# Substitutions in a helical minibinder against UniProt Q8WWC4

Target, UniProt Q8WWC4: STEEKPQQHQKTKMIVLGFSNPINWVRTRIKAFLIWAYFDKEFSITEFSEGAKQAFAHVSKLLSQCKFDLLEELVAKEVLHALKEKVTSLPDNHKNALAANIDEIVFTSTGDISIYYDEKGRKFVNILMCFWYLTSANIPSETLRGASVFQVKLGNQNVETKQLLSASYEFQREFTQGVKPDWTIARIEHSKLLE

Starting minibinder, 104 residues: SPEKEEWSWKAFEKYKQGDLDKALEIFKELVKKYPDHLEALVLMGLLYLEKGDPRKAIEVLETAISMAPEHVFIYKLLGEMLQELGKHEEAEKYRQKAERLRNE

The site is a mostly helical stretch of the target, with hydrophobic side chains (W25, V26, I30, F33, L34, W36, Y38) interspersed with basic ones (R27, R29, K31, K41). The binder meets it mainly through helices 1, 3 and 5. All structures and binding effects here are inferred by computation, not observed.

Each candidate is built on and compared with the current lead, initially the starting design. Substitutions always refer to the binder.

## Candidate 1: W9F/F12V

In helix 1, W9 rests against target I115 and F12 against target L34. With W9F/F12V applied, predicted binding is probably reduced, so the current lead stays. No reliable pose emerges, but shrinking both side chains may leave this hydrophobic patch underfilled.

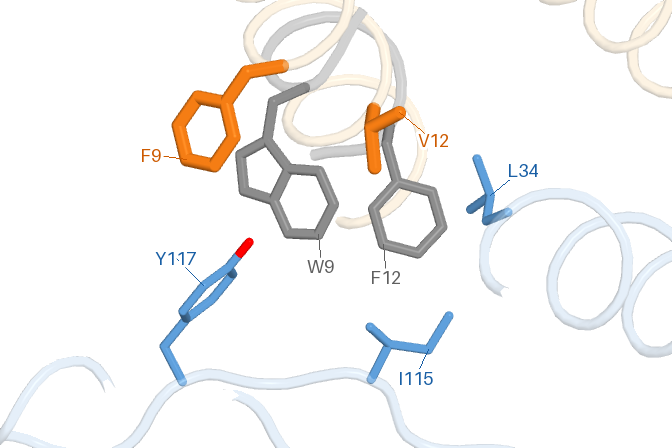
W9F and F12V near target L34, I115 and Y117, with old side chains gray, new ones orange and target residues blue. These views use one predicted model apiece and draw its polar contacts as dashes; only those that persist from model to model count as bonds in the text.

## Candidate 2: V42T/L47F

In helix 3, V42 contacts target F33, while L47 only grazes target I30. When V42T/L47F is modeled, binding appears about the same, and neither substitution is kept. The pose is too uncertain to show why.

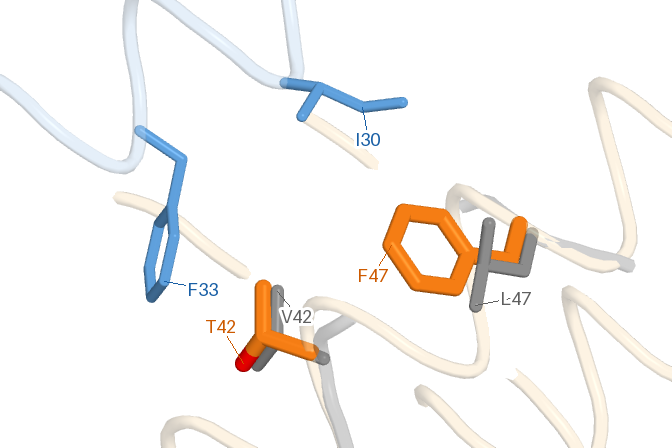
V42T and L47F near target I30 and F33, with the old binder overlaid on the new pose.

## Candidate 3: D19E/V42A/E84R

Loop residue D19 has no stable target contact, V42 touches target F33, and E84 in helix 5 lies against target W25. The computed verdict is detrimental, and the set is dropped. There is no dependable pose, though swapping an acid for arginine near a basic surface could be unfavorable.

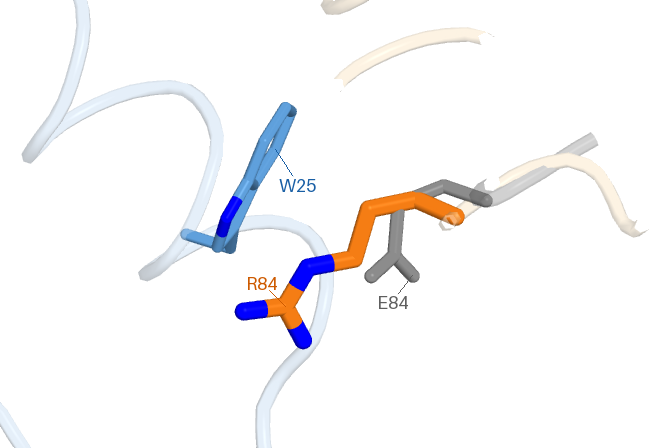
E84R beside target W25.

## Candidate 4: D19E/V42A/H71Y

D19E and V42A return, now with a change at loop residue H71, which touches target W36. Predicted affinity shows no real departure from the current lead, which stays.

A42 still reaches target F33, while E19 and Y71 have no lasting contacts. Comparison with candidate 3 casts suspicion on E84R, although H71Y could be compensating here.

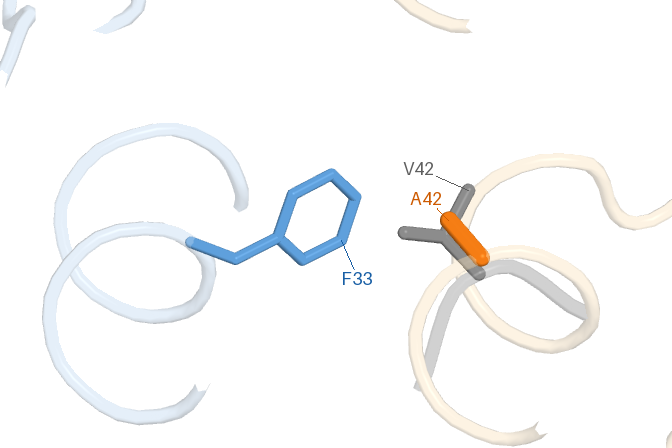
V42A beside target F33.

## Candidate 5: K16E/D19E/L77M

K16 in helix 1 brushes target I115, and neither D19 nor helix 5's L77 steadily engages the target. Introduced together, these substitutions bring a large predicted improvement, and the candidate becomes the current lead.

E16 forms a salt bridge with target K31, M77 settles against target R29, and E19 remains unengaged. The charge reversal plausibly suits the basic surface, and flexible methionine can follow arginine's aliphatic stem, but their contributions cannot be separated.

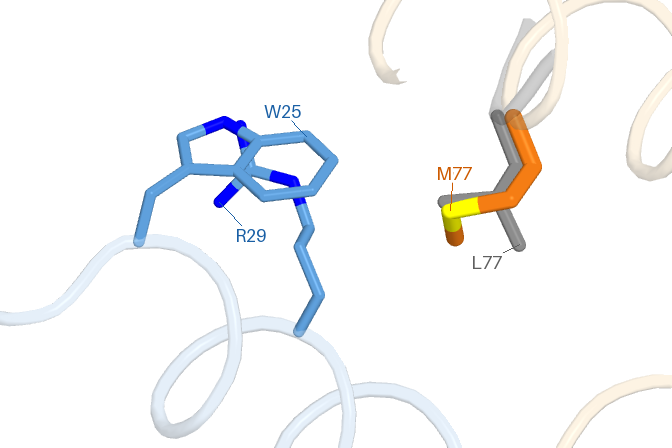
L77M near target W25 and R29.

## Candidate 6: H71Y/M77Q

H71 borders target W36, and M77 lies along target R29. With H71Y/M77Q applied, binding is expected to be enhanced, and both carry forward.

Q77 contacts target F33, while Y71 holds no steady contact. The shift toward F33 may help, but the contacts offer no clear explanation.

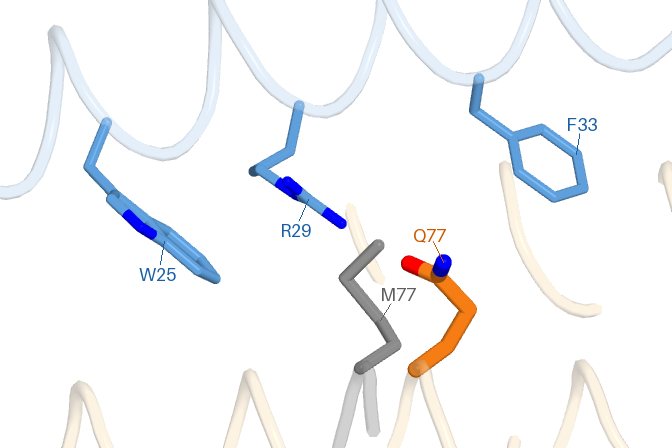
M77Q among target W25, R29 and F33.

## Candidate 7: E84Q

E84 sits against target W25. Modeled alone, E84Q appears to enhance binding slightly, and it joins the current lead.

Q84 keeps that contact, and binder E50 gains packing against target R27. A neutral amide probably costs less than a carboxylate to shield from water beside an indole ring.

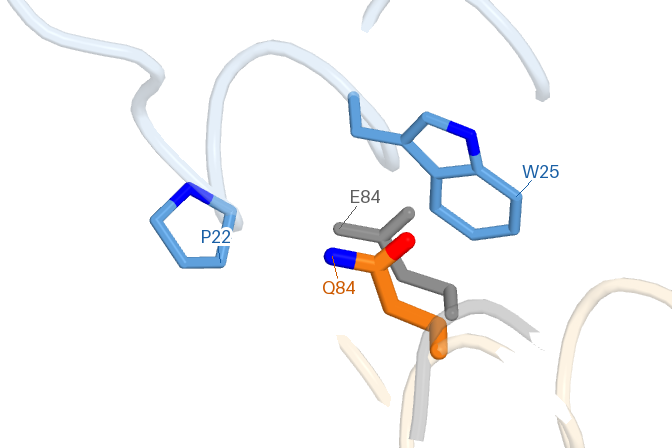
E84Q near target P22 and W25.

## Candidate 8: W9Y/E39V/Q77E

W9 now spans target L34, Y38, F39 and I115. E39 in helix 3 touches target F33 and pairs with target K41, while Q77 now just grazes target R29. The predicted effect is inconsequential, so nothing is kept.

Y9 moves to target Y117. V39 loses the salt bridge but contacts target F33, A37 and Y38, and E77 pairs with target R29 while touching F33. These gains and losses, with others nearby, may cancel.

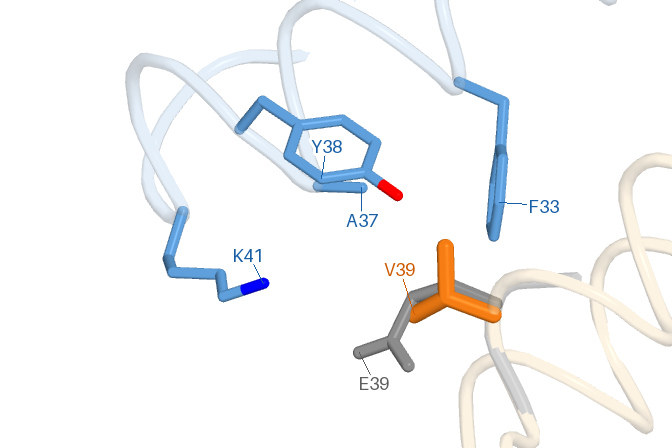
E39V among target F33, A37, Y38 and K41.

## Candidate 9: E5Y/Y15V/F73M

In helix 1, E5 touches target Y38 and Y15 touches target I30. F73 in helix 5 meets target F33 and W36. Computed affinity falls far below the current lead, which is retained.

Y5 keeps its contact and adds a hydrogen bond to target Y117, and M73 keeps both aromatic partners. However, V15 loses target I30, and binder W9 leaves target L34, Y38 and F39. Poorer hydrophobic packing likely outweighs the new contacts.

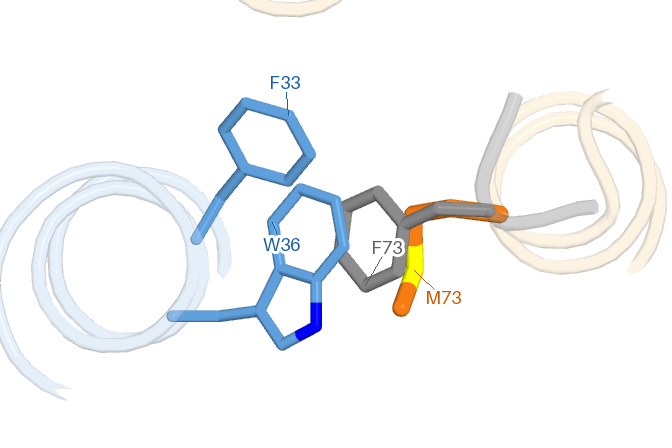
F73M beside target F33 and W36.

## Candidate 10: E16Q/L49M/Y71H/Q77M

E16 pairs with target K31, L49 in helix 3 touches target V26, Y71 has no steady partner, and Q77 skims target R29. Introduced into this binder, the set is a slight predicted improvement, and all four carry forward.

Q16 gives up the salt bridge, H71 stays unengaged, M49 keeps target V26, and M77 lies against target R29. Elsewhere, binder F12 reaches target I30, binder L46 reaches target W25, and binder H37 hydrogen-bonds to target Y38. These additions may offset the lost charge pair.

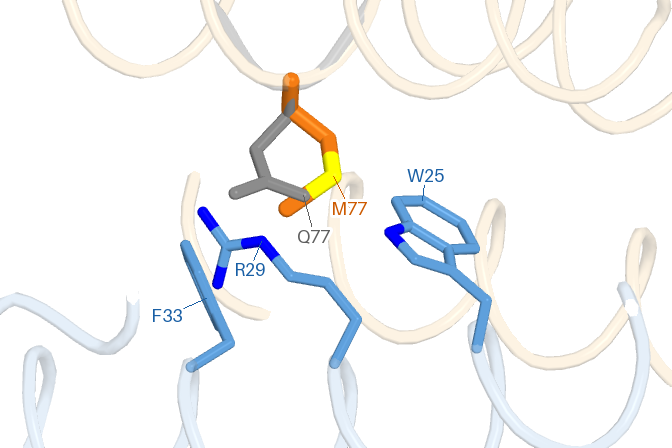
Q77M among target W25, R29 and F33.

## Candidate 11: V42A/H71Y/M77L

V42 contacts target F33, H71 lacks a stable contact, and M77 meets target R29. With all three replaced, binding is predicted to be maintained, and the current lead stays.

A42 and L77 keep the same partners, and Y71 finds none. The recently gained contacts of binder F12 and H37 disappear, suggesting neither is essential.

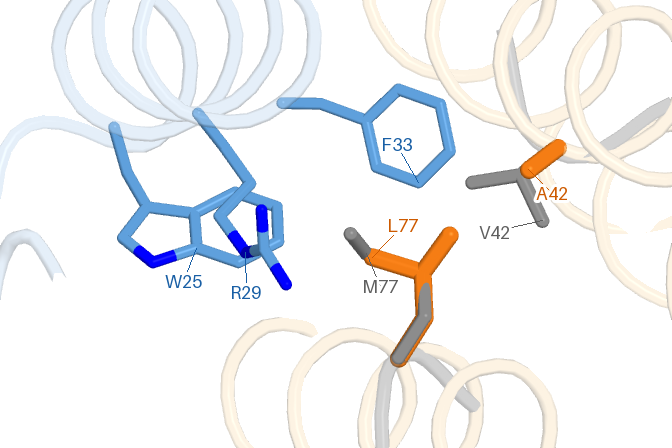
M77L and V42A near target W25, R29 and F33.

## Candidate 12: V42I/F73M

V42 and F73 both touch target F33, and F73 also meets target W36. This pair appears to impair modeled binding severely and is discarded.

Both new residues keep those partners, but binder W9 loses target L34, Y38 and I115. Extra bulk at 42 or the missing ring at 73 may change how the binder seats. Candidate 9 also combines F73M with a displaced W9, though neither isolates the substitution.

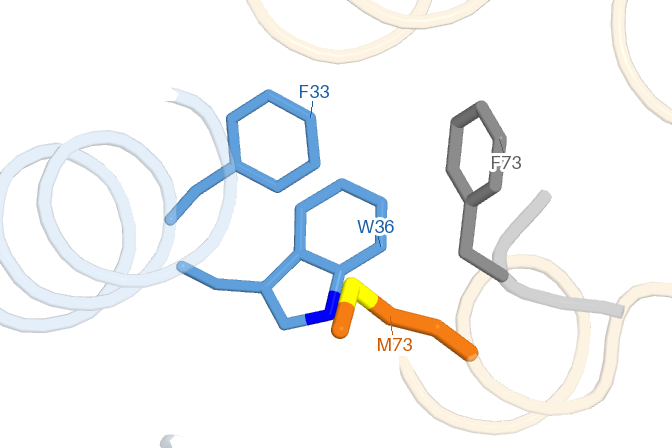
F73M with target F33 and W36.

## Candidate 13: V42A/L47F/M77L

V42 rests on target F33, L47 brushes target I30, and M77 contacts target R29. The computed verdict is little change, so none is adopted.

A42 and L77 preserve their contacts, F47 engages target I30, and binder L46 gains target F33. The contacts do not explain why this extra packing brings no benefit.

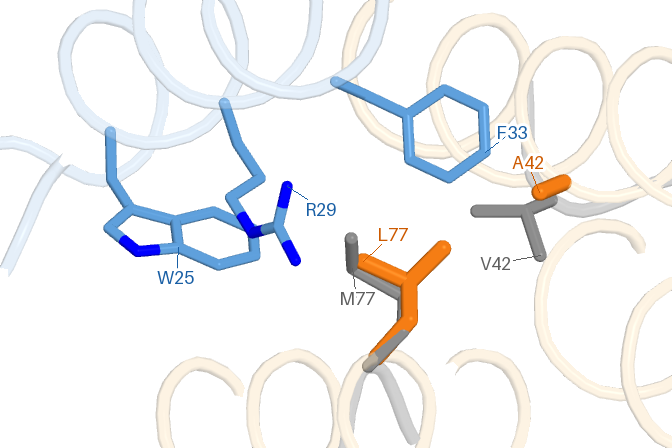
M77L and V42A with target W25, R29 and F33.

## Candidate 14: H37L/E39W/F73Y

Loop residue H37 hydrogen-bonds to target Y38. E39 contacts target F33 and A37 and pairs with K41, while F73 meets target F33 and W36. Predicted affinity declines sharply from the current lead, which stands.

No trustworthy pose results. Losing two polar interactions while crowding target F33 is a plausible cause.

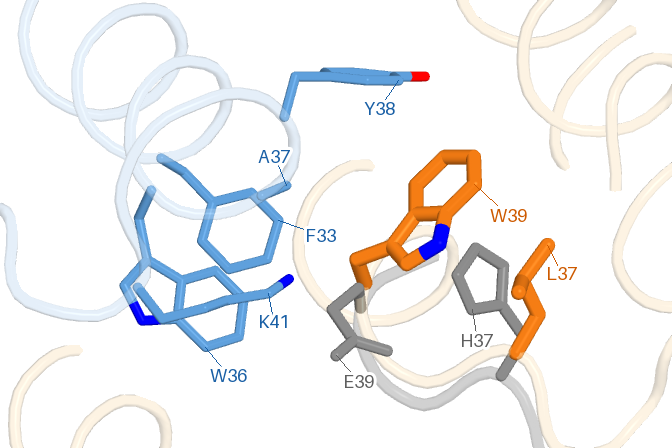
E39W and H37L near target F33, W36, A37, Y38 and K41.

## Candidate 15: E19D/M77Q

E19 has no lasting target contact, and M77 lies against target R29. Introduced here, the pair is a slight setback for predicted binding and is not kept.

D19 stays unengaged and Q77 turns to target F33, while binder F12 loses target I30 and binder L46 loses target W25. Since M77Q is also part of candidate 6's improvement, its effect may depend on the surrounding sequence.

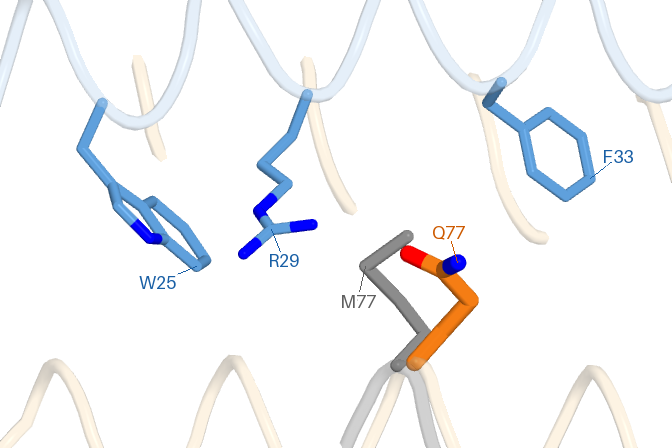
M77Q near target W25, R29 and F33.

## The resulting design and what the target favors

The best design overall is candidate 10: SPEKEEWSWKAFEKYQQGELDKALEIFKELVKKYPDHLEALVLMGLLYMEKGDPRKAIEVLETAISMAPEHVFIYKMLGEMLQQLGKHEEAEKYRQKAERLRNE

It carries K16Q/D19E/L49M/L77M/E84Q and is predicted to bind far better than the start, with a confidently modeled interface.

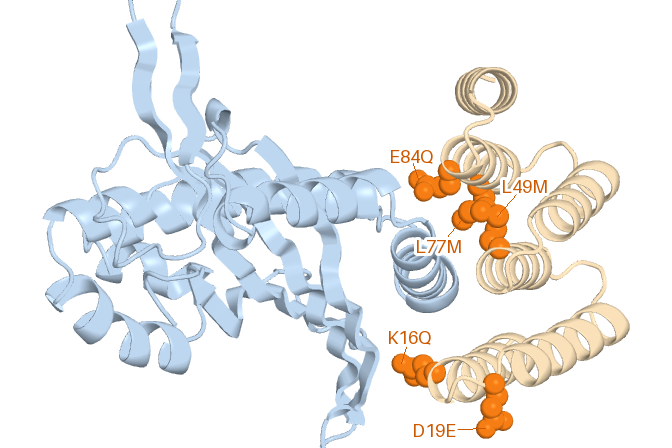
The final complex, with the target pale blue, the binder pale orange and side chains that differ from the start as orange spheres.

The predictions favor an aromatic core on the binder: W9 against target L34, Y38, F39 and I115, F12 and Y15 around target I30, and F73 against target F33 and W36. Binder L43, L46 and M49 extend this hydrophobic surface. Position 42 accepts a small residue, valine or alanine, and position 77 accepts methionine or leucine along target R29.

Around that core, the favored design pairs binder E39, E50 and E80 with target K41, R27 and R29, respectively. It also places neutral Q84 beside target W25 and offers target Y38 hydrogen bonds from S8 and H37. A salt bridge from position 16 appears optional.

The predictions argue against shrinking the helix 1 aromatics, replacing F73, adding bulk at 39 or 42, or putting arginine at 84. Each of those warnings comes from combined substitutions, so the individual culprits remain uncertain.